Minibinder designs against the NUDIX-family ADP-ribose pyrophosphatase YjhB

The starting design was a 68-residue minibinder that laid two helices against YjhB from Actinomycetes. All structures and binding outcomes here are predictions from modelled interfaces, not measurements.

Target sequence: MTTPEPFRPHVGVHLILVEAGKVLLLLRANTGFADGSWSVPGGCLDAGETLPEGAAREAREELGIVIDPADLTFAGLCHHADPDGQARIGVFFAATRWAGEPVNAEPTKCDKIDWFGLDDLPDDVVAYIRTGIDAFRRNETFTLDGWQDRRAA

Starting design: MSEAERELFRELEEIVEDPDLSLEAKQRRINRSINPFMQGGDIDQQVVIEILLEIVELLILAEDEAAQ

Binder helix 2 ran along target residues E140 to L144, with Q27 and N31 hydrogen bonding to their backbone. Helix 3 covered a hydrophobic surface formed by target F7, L51, F74, L77, I89, F93 and F142. Each design was built on and compared with the baseline, the best design up to that point.

Design 1. I to Y at position 30, I to R at 49 and E to W at 57 seemed, in the model, to hurt binding badly. No reliable placement was found. Binder I30 had rested on target F142, E57 on target F7, and I49 among target L51, F74 and F93. A charge in that greasy pocket was a plausible cause, though either new ring might also have been too bulky.

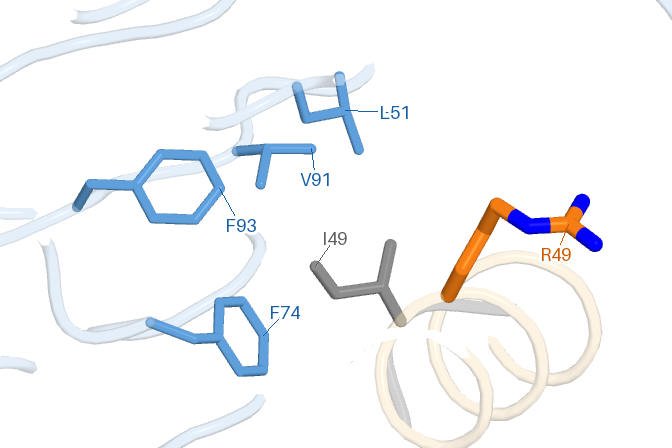
I to R at 49, overlaid on the earlier pose near target L51, F74, V91 and F93, with the old side chain gray, the new orange and the target blue. Throughout, dashed lines are the polar contacts of just the one model drawn; the text follows the consensus of the predictions, so the two can differ.

Design 2. Bearing Q to E at position 27 and N to R at 35, the binder was predicted to bind more strongly. On helix 2, E27 kept the hydrogen bond to the target's L144 backbone and traded contact with F142 for L144. Binder R35 only grazed target N139 and E140, but its positive charge may have suited the acidic E140. This became the baseline.

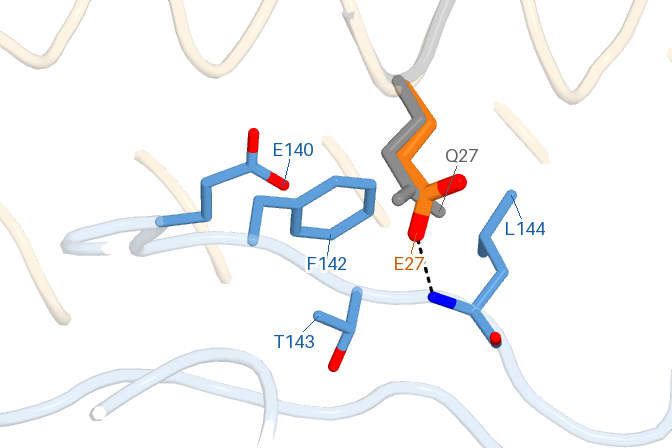
Q to E at 27, with target E140, F142, T143 and L144.

Design 3. For E to Y at position 27 and M to Q at 38, the computed call was much worse. The binder could not be placed with confidence. M38 had only brushed target F74 and T141, so the likelier cause was a bulky ring displacing E27 and its bond to the target backbone.

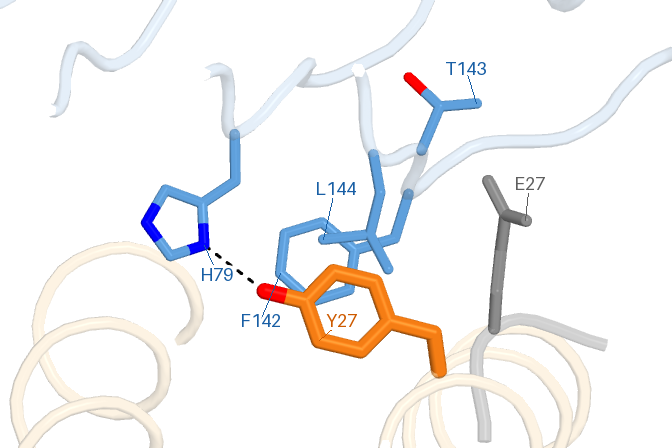
E to Y at 27, with target H79, F142, T143 and L144.

Design 4. I to T at position 34 and L to Y at 52 were predicted to help binding. Binder T34 largely withdrew from target T141. From helix 3, Y52 kept the leucine's contacts with target F74 and L77, reached T141 and F142, and hydrogen bonded to T141. A ring tipped with a hydroxyl appeared to suit this hydrophobic patch and its polar rim. Both changes entered the baseline.

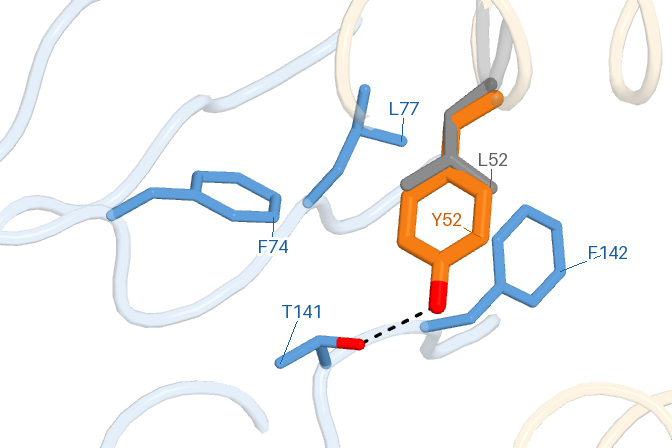
L to Y at 52, with target F74, L77, T141 and F142.

Design 5. With S to Q at position 22 and E to M at 27, the binder was expected to bind far less strongly. Loop residue 22 lost a faint contact with target R151. M27 lay against target F142, T143 and L144 but could not accept the backbone hydrogen bond as glutamate had. The binder shifted, and its R35 lost a salt bridge to target E140. The extra hydrophobic contact apparently could not replace a polar anchor.

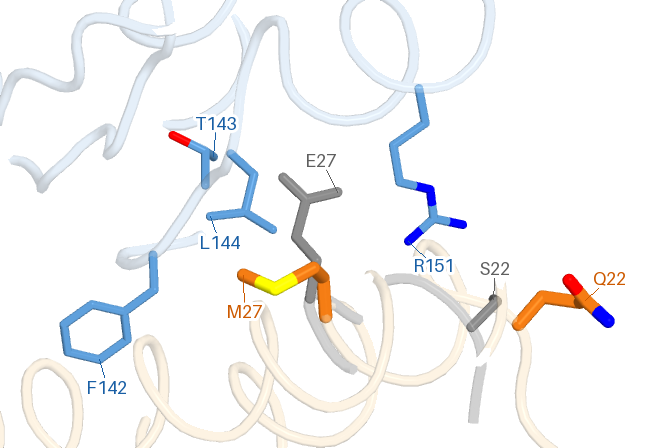
E to M at 27 and S to Q at 22, with target F142, T143, L144 and R151.

Design 6. For L to F at position 23 and N to E at 31, the prediction was much worse. No dependable pose emerged. Binder L23 had leaned on target L144, and N31 had bonded to the backbone of target T141 and F142. Glutamate lacks asparagine's hydrogen bond donor and would bring negative charge near target E140, although the larger F23 may have contributed.

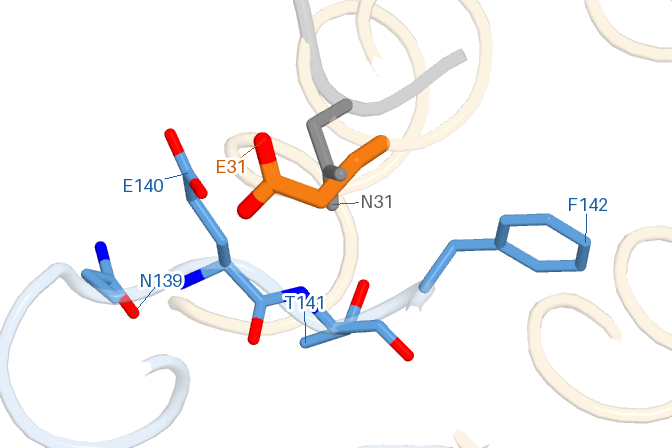
N to E at 31, overlaid on the earlier pose near target N139, E140, T141 and F142.

Design 7. E to R at position 24 and Y to L at 52 appeared to hurt modelled binding. Binder R24 merely skimmed target Q148. L52 still met target F74 and L77 but gave up F142 and the hydrogen bond to T141. Binder N31 and T34 gained bonds to T141, while the R35 salt bridge disappeared. The result supported a role for the tyrosine without isolating it.

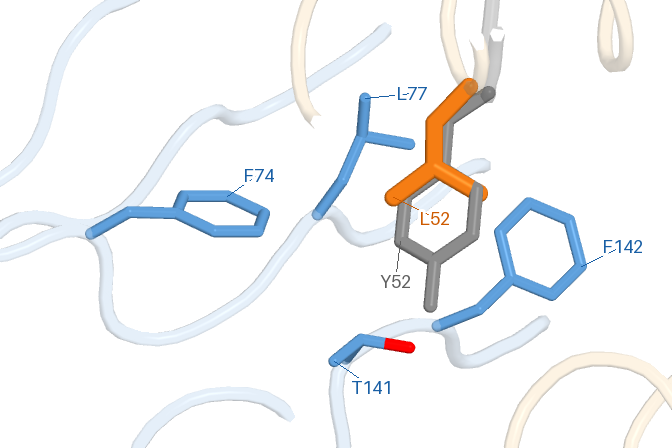
Y to L at 52, with target F74, L77, T141 and F142.

Design 8. Carrying R to L at position 35, L to M at 53 and L to Y at 59, the binder was predicted to bind much more weakly. L35 could not form the salt bridge with target E140. M53 kept target I89 but exchanged L77 for V11, and Y59 stayed on target L144. Both the lost charge pair and the altered hydrophobic fit could have mattered.

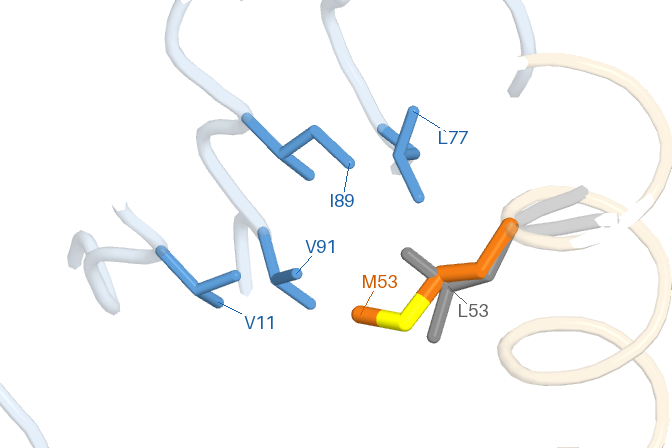
L to M at 53, with target V11, L77, I89 and V91.

Design 9. For V to G at position 47 and V to L at 48, the computed call was better. Position 47 had no lasting target contact either way. Next to it on helix 3, the longer L48 settled against target F74, which valine had hardly reached, and binder M38 gained contact with target T141. Fuller cover of the F74 ring probably helped. This became the baseline.

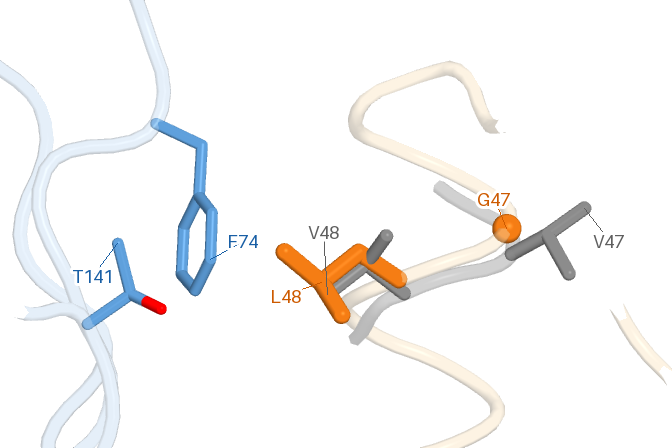
V to L at 48 and V to G at 47, with target F74 and T141.

Design 10. Y to S at position 52 and E to L at 57 seemed to hurt predicted binding severely. Of the tyrosine's four target partners, S52 retained only L77, and the hydrogen bond to T141 was gone. Binder L57 picked up target P9, while L53 lost target I89. Serine offered a hydroxyl but presumably lacked the reach and bulk to fill the site.

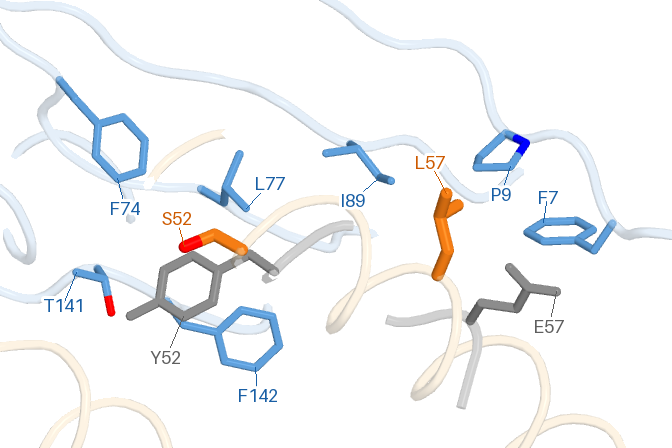
Y to S at 52 and E to L at 57, with target F7, P9, F74, L77, I89, T141 and F142.

Design 11. Bearing M to L at position 38, E to D at 54 and I to V at 60, the binder was expected to bind more strongly. L38 loosened its contact with target T141, D54 stayed clear of the target, and V60 kept target F7 but left H79. These contacts did not explain the gain. All three changes joined the baseline.

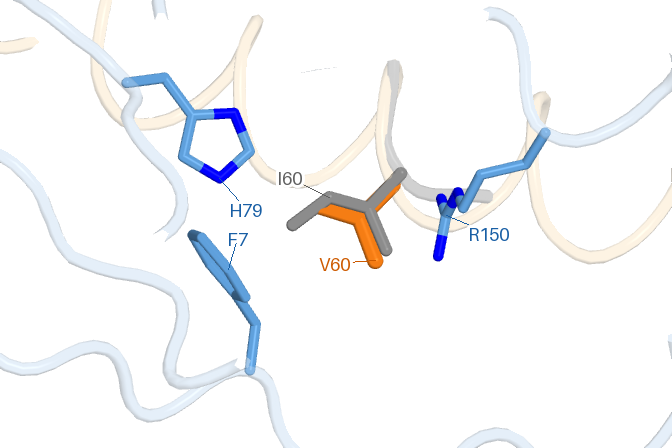
I to V at 60, with target F7, H79 and R150.

Design 12. For I to M at position 49, V to Q at 60 and E to Q at 63, the prediction was worse. M49 held target F74 and F93 but lost L51. Binder Q60 added a hydrogen bond to target H79, and residue 63 moved its slight contact from target R150 to W147. The new bond may not have offset a poorer fit at 49 or a polar group beside target F7.

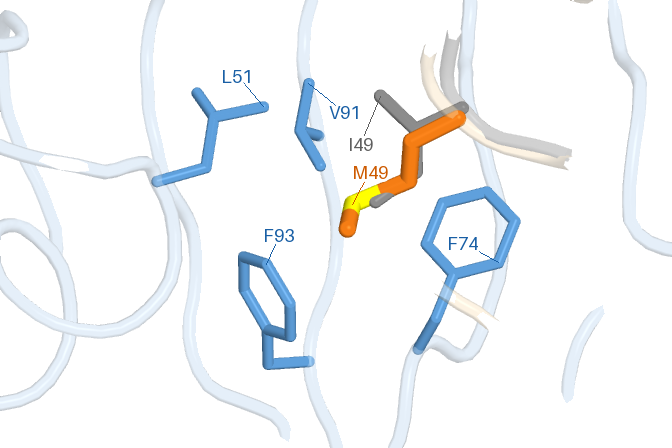
I to M at 49, with target L51, F74, V91 and F93.

Design 13. S to T at position 22 and Q to A at 46 seemed not to matter for computed binding. In the binder's loop, T22 still skirted target D149 but no longer R151, and neither residue at 46 engaged the target. Both positions appeared peripheral, and the baseline stayed.

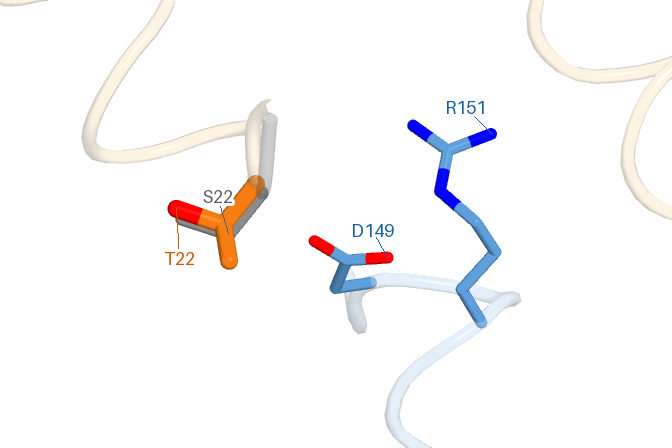
S to T at 22, with target D149 and R151.

Design 14. With E to Q at position 50 and L to E at 61, predicted binding was about unchanged. Neither helix 3 position held a stable target contact. Binder E63 gained a salt bridge to target R151 while L59 left target L144, perhaps an even trade. The changes were not kept.

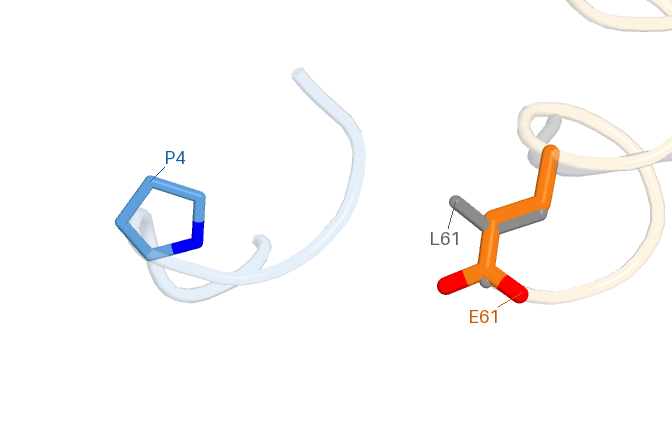
L to E at 61, with target P4.

Design 15. For E to L at position 57 and A to L at 67, the modelled call was worse. L57 touched target F7 as glutamate had, and L67 stayed off the target. Binder L59 moved from target L144 to F142, which I55 also reached. The contacts gave no clear reason for the decline.

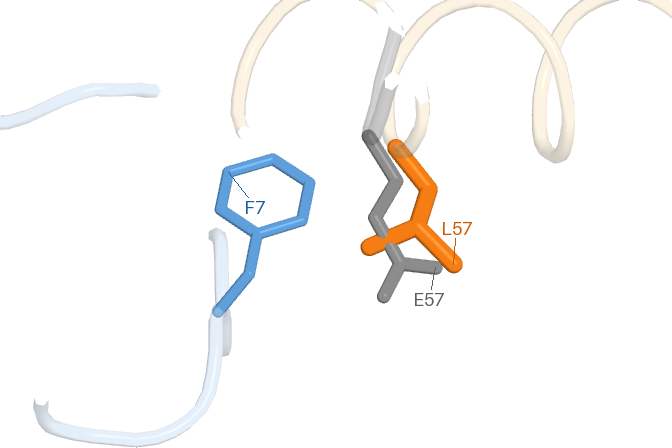
E to L at 57, with target F7.

Design 16. N to Q at position 31, Q to V at 45 and L to Q at 59 were predicted to hurt binding greatly. The model found no trustworthy arrangement. The longer Q31 may have misaligned the bonds to target T141 and F142, V45 could not repeat glutamine's bonds to the backbone of target L72 and F74, and Q59 put a polar group where leucine had met target L144.

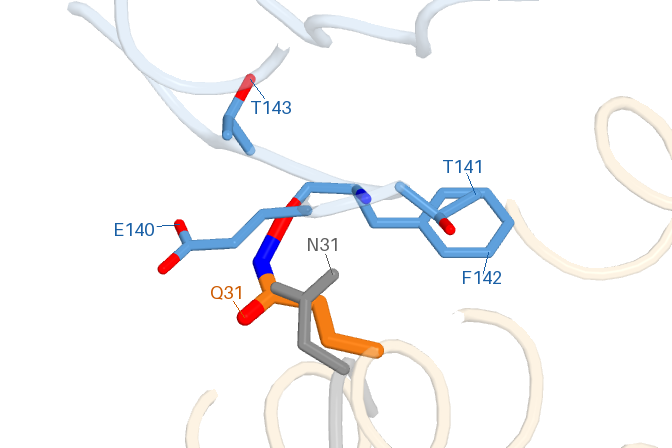
N to Q at 31, overlaid on the earlier pose near target E140, T141, F142 and T143.

Design 11 was the best overall, predicted to bind far better than the start through a confidently modelled interface. It combined the changes from designs 2, 4, 9 and 11.

Final design: MSEAERELFRELEEIVEDPDLSLEAKERRINRSTRPFLQGGDIDQQGLIEIYLDIVELLVLAEDEAAQ

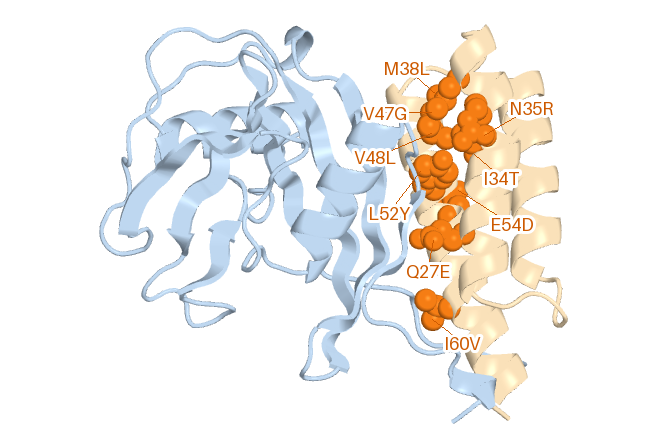
The final complex, with the target pale blue, the binder pale orange and side chains that differ from the start as orange spheres.

Changes always came in groups, so preferences at single positions remained inferences. The predictions favored polar side chains facing the target's exposed backbone: binder E27 for L144, N31 for T141 and F142, and Q45 for L72 and F74. They also favored a positive residue at 35, paired with target E140.

On the target's hydrophobic face, the models favored binder Y52 spanning F74, L77, T141 and F142, with L48 and I49 around F74. Aliphatic residues at binder positions 23, 30, 53, 56, 59 and 60 completed the cover. Binder positions 22, 46, 50 and 61 tolerated some variation. The predictions argued against replacing the backbone-bonding residues with hydrophobic ones, lengthening residue 31, shrinking residue 52, putting a charge at 49, or swapping E57 for a hydrophobic side chain.